Biochemist: Which surface does the binder cover? The target is a DJ-1/PfpI family protein from Pseudomonadota, possibly just one domain, and the binder is a nanobody.

Target: MQLDGKTIAILIAPRGTEDVEFVRPAQALTEAGAKVVAVSLEAGTAETVNQDLDPGSRHPVDATVSDVSASGFDGLVIPGGTVGADKIRGSAEAVAFVRGFFEAGKPVAAICHGPWALVEAGVLEGAG

Starting nanobody: EVQLVESGGGLVQAGGSLRLSCAASGRTFSRYVMGWFRQAPGKERTFVARINSGGLFTYYADSVKGRFTISRDNAKNTVYLQMNSLKPEDTAIYYCAADDALRPDLRYDYWGQGTQVTVSS

This is the structural model for those sequences.
């Protein structure tokens, strides 16, 4: 498909990422043929939330930001929203990981509720 | 390193169903993206389905979408392929394969020995 042979990192906070902002982009990228790697600040399992009020789901973390670099990926997805962005900005390793994509000219997309099409368009265009 | 053993193949009539299993041994099964491939007589091996390490995200070849379902049980170190509405062209040796999620591409470094599926009219 359009992303066959591509490997995309998607960031997930250890806790507090809105579940739909992770699941929908991950599902869309997978359905387009990409390998999706869940990257977090901590190893183990990430715990998402639904609508801030309800516990979400548990998702395995594939790699930590200290284990990988932008060179291993064709693109990056950052689930949007206040909680995920705040946790990422508080980590020097996460900031360095994200900066690596910009320095390499690789696509980076931020996600809000529902707009998975922006993720696909950003990855496909590669224009940063 | 992981070792993979497929089972559940056999002879089935067209329109029927069959469920394949792939038992994994070795450490860290939950780190692997798992896939099913198939090879028909005289043909190259082709992709059938893939499932991510957590089991939630799947991808299928167009020829099997809507008929086949990949799933996994990380507690049992097993991946499954449910095959419904089988057609004679689904006849092949089916292989289970594992790809390290941390690698930058889909390499599928580990393969099972295969299980034969034969669909008769």
């Amino acid at each position: 498909m359009q992303l066959d042979g591509k490997t995309i990192a998607i960031l997930i906070a250890p806790r507090g990422t809105e579940d739909v902002e992770f699941v929908r982009p991950a599902q869309a990228l997978t359905e387009a043929g990409a390998k999706v790697v869940a990257v977090s600040l901590e190893a183990g399992t990430a715990e998402t939330v639904n609508q801030d009020l309800d516990p979400g789901s548990r998702h395995p973390v594939d790699a930590t930001v200290s284990d990988v670099s932008a060179s291993g990926f064709d693109g990056l997805v950052i689930p949007g929203g206040t909680v995920g962005a705040d946790k990422i900005r508080g980590s020097a390793e996460a900031v360095a990981f994200v900066r690596g994509f910009f320095e390499a000219g690789k696509p980076v997309a931020a996600i809000c509720h529902g707009p998975w099409a922006l993720v696909e368009a950003g990855v496909l265009e590669g224009a940063g | 390193e992981v070792q993979l053993v497929e089972s559940g193949g056999g002879l089935v009539q067209a329109g029927g169903s069959l469920r394949l299993s792939c038992a994994a041994s070795g450490r860290t099964f939950s780190r692997y993206v798992m896939g099913w491939f198939r090879q028909a007589p005289g043909k190259e091996r082709t992709f059938v389905a893939r499932i991510n390490s957590g089991g939630l995200f799947t991808y299928y070849a167009d020829s099997v979408k809507g008929r086949f379902t990949i799933s996994r049980d990380n507690a049992k170190n097993t991946v499954y392929l449910q095959m419904n509405s089988l057609k004679p062209e689904d006849t092949a040796i089916y292989y289970c394969a594992a790809d390290d999620a941390l690698r930058p591409d889909l390499r599928y470094d580990y393969w099972g020995q295969g299980t034969q599926v034969t669909v008769s009219s």

Structural biologist: A helix and the neighboring strands and loops. Numbering each chain sequentially, the nanobody's CDR2 lies on the target helix around Val23 to Thr30, while CDR3 runs along the strand carrying Lys35. All the structures and binding outcomes here are computational predictions, computed rather than measured.

Biochemist: Each mutant is compared with the parent, the best design so far. What does Leu106 to Phe do in CDR3?

Structural biologist: It ranks better and becomes the parent. Leu touches the target's Lys35, while Phe also reaches Ala34, perhaps filling the space more fully. Nearby, a backbone hydrogen bond to target Thr7 passes from the binder's Pro104 to Asp105, and binder Arg50 loses its bond to Ala34.

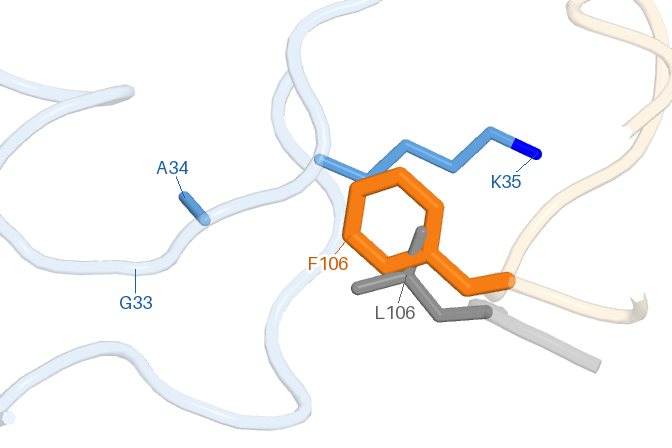
Leu106 to Phe, with the old side chain gray, the new one orange, and target Gly33, Ala34 and Lys35 blue. Here and below, any dashes link polar atoms that lie close in one sampled model; the text counts only contacts that most of the models share.

Biochemist: And Ala101 to Glu, in the same loop?

Structural biologist: The calculation strongly disfavors it. Ala rests against the target's Asp62, and with Glu no reliable binding arrangement emerges. A longer, acidic side chain could both crowd and repel that aspartate.

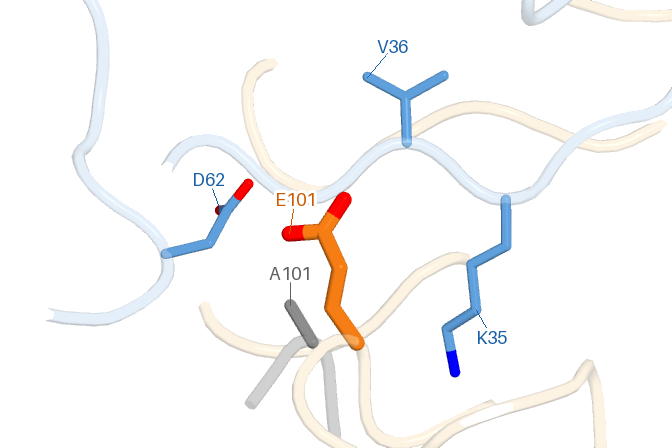
Ala101 to Glu beside target Lys35, Val36 and Asp62.

Biochemist: What about Arg103 to Pro?

Structural biologist: It ranks about level, so Arg stays. Both residues hydrogen-bond to target Lys35 through their backbone, which suggests the side chain matters little. Binder Leu102 gains contact with target Val68, and the hydrogen bonds that shifted with Phe106 shift back.

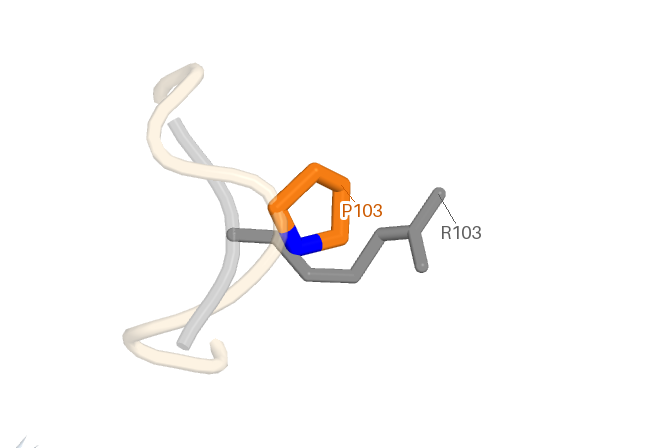
Arg103 to Pro, with no target residue near enough to draw.

Biochemist: How does Ala101 to Phe fare?

Structural biologist: It ranks far worse than the parent. Alanine's snug contact with target Asp62 gives way to an uncertain complex. Since an uncharged ring fares badly too, limited room is the likelier shared explanation.

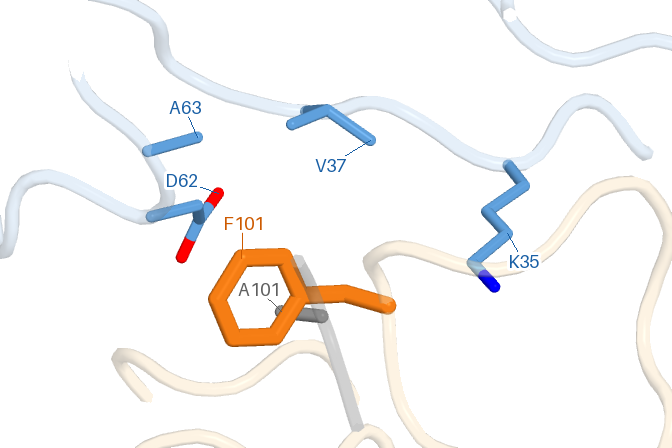
Ala101 to Phe near target Lys35, Val37, Asp62 and Ala63.

Biochemist: In CDR2, what happens with Phe57 to Tyr?

Structural biologist: That is computed to be very unfavorable. Phe lies across the target helix, against Phe22, Val23, Ala26, Gln27 and Thr30, whereas the mutant cannot be placed convincingly. This largely nonpolar patch may have no partner for a hydroxyl.

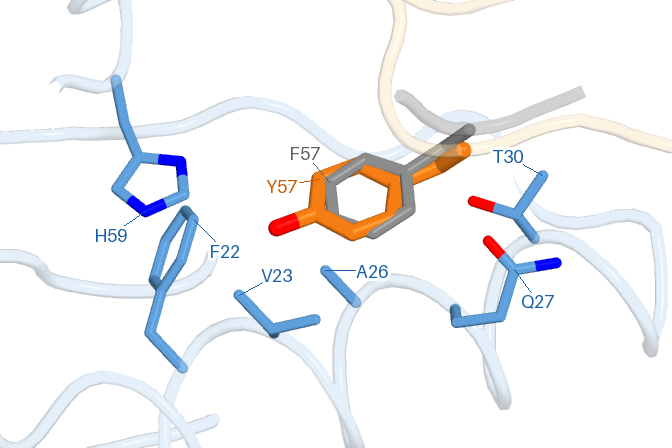
Phe57 to Tyr with target Phe22, Val23, Ala26, Gln27, Thr30 and His59.

Biochemist: And Phe106 to Trp?

Structural biologist: It ranks worse. Trp keeps the contact with target Lys35 but loses Ala34, so the larger ring may sit less comfortably.

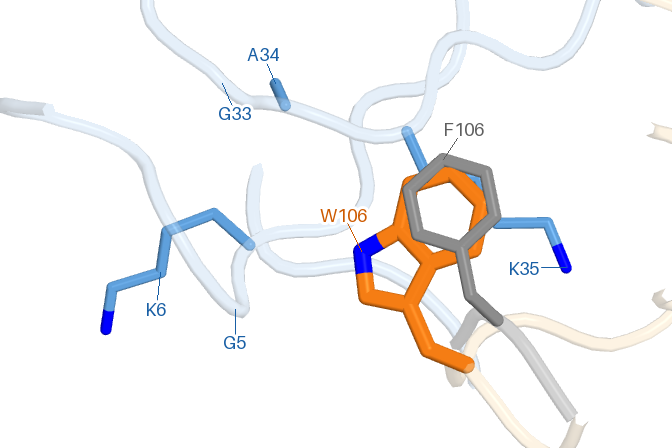
Phe106 to Trp near target Lys6, Gly33, Ala34 and Lys35.

Biochemist: What does Asp105 to Arg do?

Structural biologist: The calculation favors it, and it is carried forward. Like Asp, Arg hydrogen-bonds to target Thr7 and, through its backbone, to Lys35. It also forms a salt bridge with target Asp74, so replacing an acid near that carboxylate plausibly helps. The backbone bond to Thr7 returns to binder Pro104, and binder Tyr59 loses touch with target Met1.

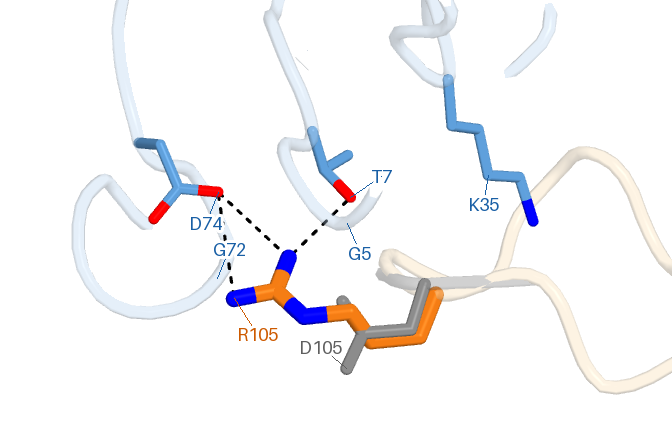
Asp105 to Arg with target Thr7, Lys35, Gly72 and Asp74.

Biochemist: How about Tyr59 to Ile?

Structural biologist: This mutation is disfavored by the calculation. Tyr covers the target's Thr30, Glu31 and Gly33, while Ile trades Gly33 for Met1. Binder Arg50 also loses its hydrogen bond to the Gly33 backbone. The flat ring probably suits the end of the helix better than a short, branched chain.

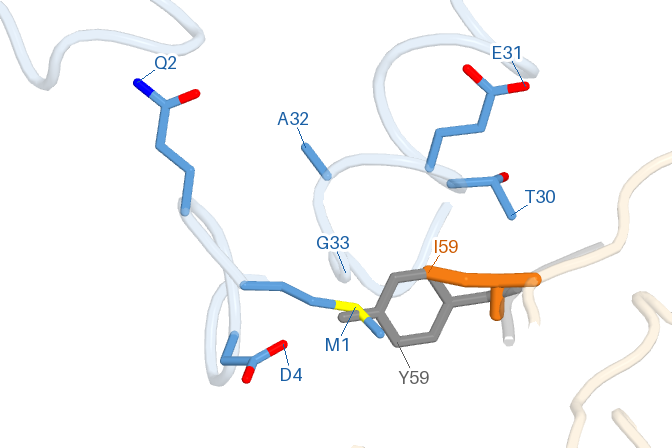
Tyr59 to Ile near target Met1, Thr30, Glu31 and Gly33.

Biochemist: And Asp100 to Lys?

Structural biologist: It is computed to be favorable, and Lys joins the parent. Either residue makes the same backbone hydrogen bond to target Lys35, so the contacts don't explain the gain. Longer-range electrostatics is one possibility.

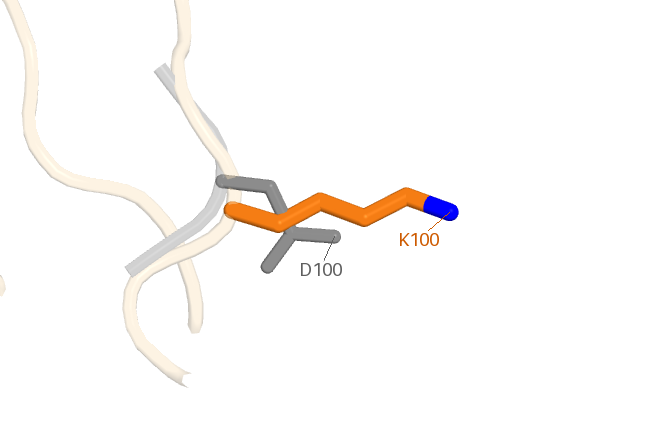
Asp100 to Lys, with no target residue close enough to show.

Biochemist: What comes of Leu56 to Asp?

Structural biologist: A much worse ranking. Leu makes a hydrophobic contact with target Val23, and with Asp the binder's position becomes uncertain. A carboxylate would probably give up water there for little in return.

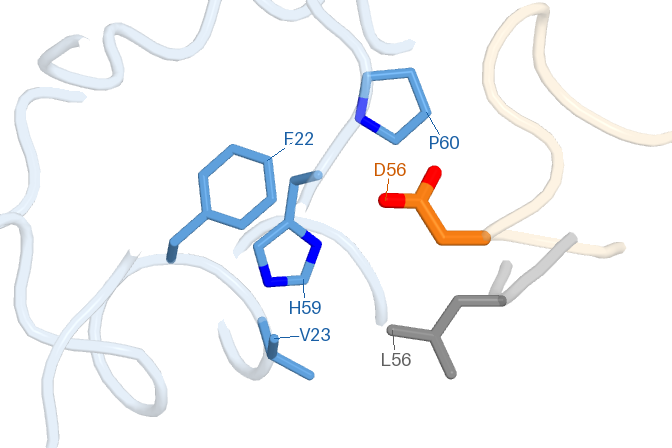
Leu56 to Asp beside target Phe22, Val23, His59 and Pro60.

Biochemist: And Leu102 to Phe?

Structural biologist: The ranking hardly moves, so Leu remains. It sits against target Ala63, whereas Phe only grazes Val37, Asp62 and Ala63. The ring seems to be tolerated without finding a closer fit.

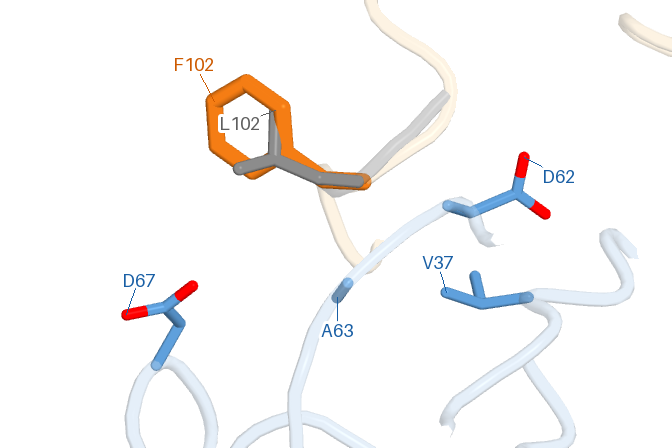
Leu102 to Phe near target Val37, Asp62, Ala63 and Asp67.

Biochemist: What about Ser53 to His?

Structural biologist: It is heavily disfavored by the calculation. Ser hydrogen-bonds to target Asp62, but His yields no dependable model of the complex. The ring may be too bulky for that spot.

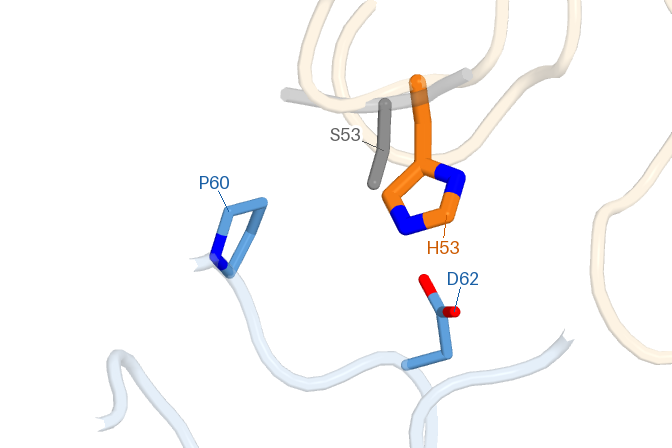
Ser53 to His beside target Pro60 and Asp62.

Biochemist: How does Phe106 to Tyr compare?

Structural biologist: It ranks far worse. In the current parent Phe touches just Lys35 on the target, and so does Tyr, leaving the drop unexplained by contacts. Taken with Trp, it hints that a larger ring bearing a polar group is unwelcome.

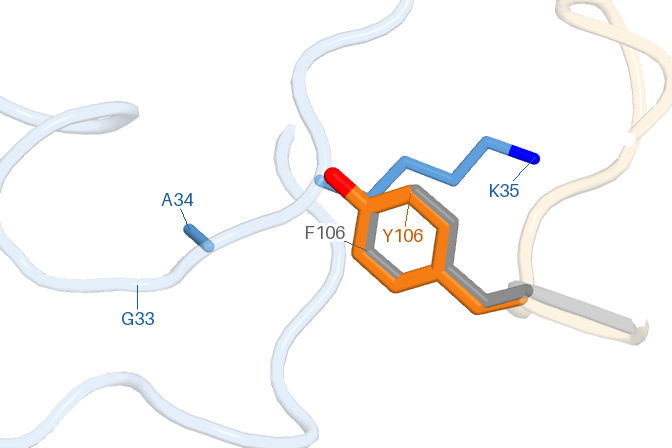
Phe106 to Tyr with target Gly33, Ala34 and Lys35.

Biochemist: And Phe57 to His?

Structural biologist: The calculation finds it highly unfavorable. Phe makes broad contact with the target helix, but with His no trustworthy arrangement appears. His, like Tyr, is aromatic but more polar, suggesting that this patch needs a purely hydrophobic ring.

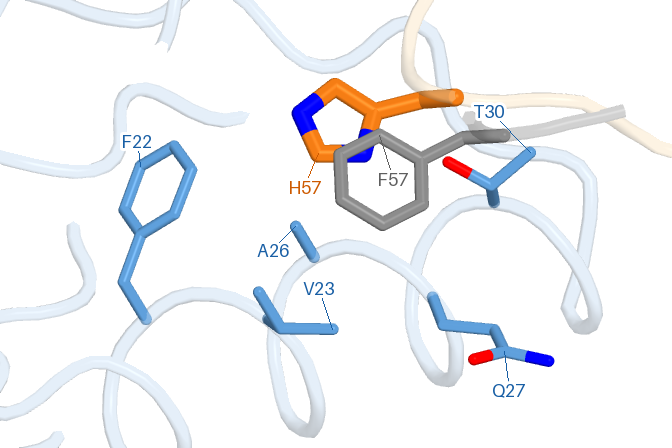
Phe57 to His with target Phe22, Val23, Ala26, Gln27 and Thr30.

Biochemist: What does Ser53 to Gly do?

Structural biologist: It ranks about the same, and Ser is kept. Gly gives up the hydrogen bond to target Asp62 and merely brushes Pro60. That bond therefore looks dispensable, which supports bulk as the trouble with His.

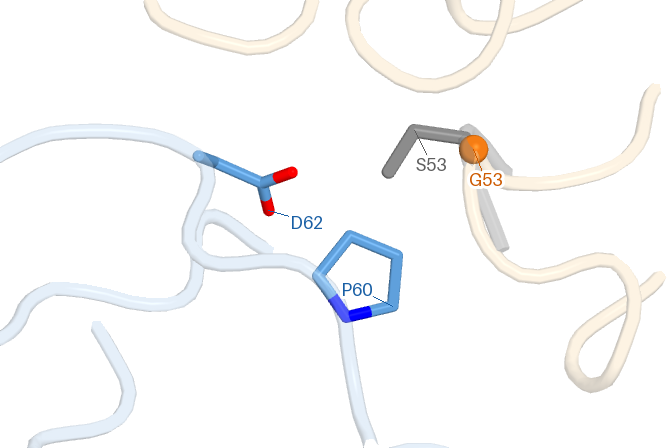
Ser53 to Gly near target Pro60 and Asp62.

Biochemist: And Leu56 to Trp?

Structural biologist: It is computed to be much less favorable. Where Leu nestles against target Val23, Trp leaves the binder without a well-defined placement. Together with Asp, this suggests the site needs both nonpolar character and moderate size.

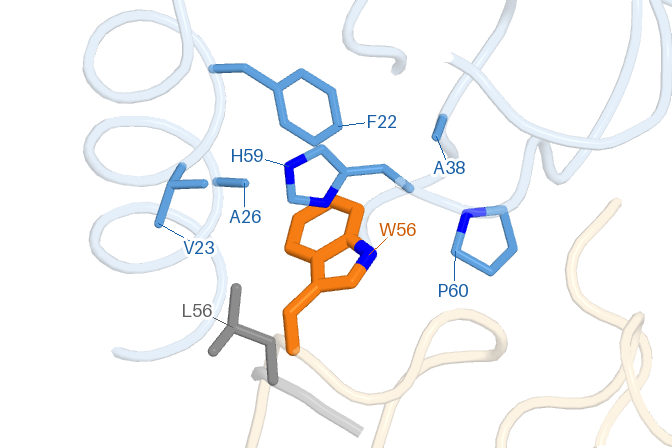
Leu56 to Trp near target Phe22, Val23, Ala26 and His59.

Biochemist: Which design comes out best overall?

Structural biologist: The one combining Asp100 to Lys, Asp105 to Arg and Leu106 to Phe. It ranks far better than the start, with a confidently predicted interface. The salt bridge from Arg105 to target Asp74 is absent from this model, though, so that explanation is tentative.

Final nanobody: EVQLVESGGGLVQAGGSLRLSCAASGRTFSRYVMGWFRQAPGKERTFVARINSGGLFTYYADSVKGRFTISRDNAKNTVYLQMNSLKPEDTAIYYCAADKALRPRFRYDYWGQGTQVTVSS

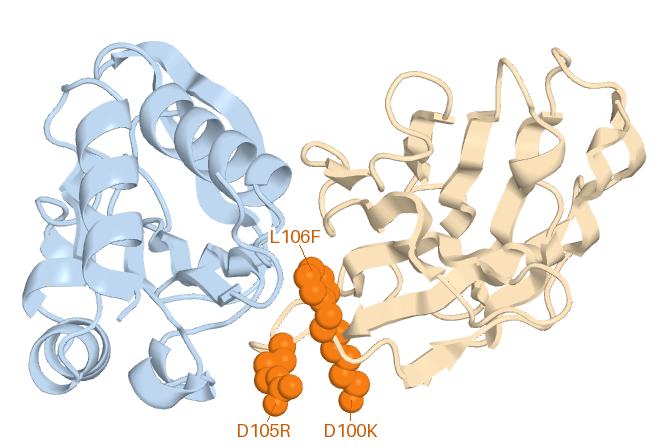
The final complex, with the target pale blue, the binder pale orange and the mutated side chains as orange spheres.

Biochemist: So what does this target want from a binder?

Structural biologist: On its helix, the predictions favor a nonpolar CDR2 face, with Phe57 and a medium-sized Leu56, flanked by the ring of Tyr59. Along target Lys35, they favor a CDR3 that hydrogen-bonds through its backbone, with Asp99 supplying a salt bridge and Phe106 lying alongside. Binder positions 100 and 105 do better basic than acidic, while 102 and 103 tolerate the changes tried. Near target Asp62, small residues are preferred: Ala at 101, and Ser or Gly at 53. The calculations argue against bulk at those two positions, Asp or Trp at 56, Ile at 59, and more polar rings at 57 or 106.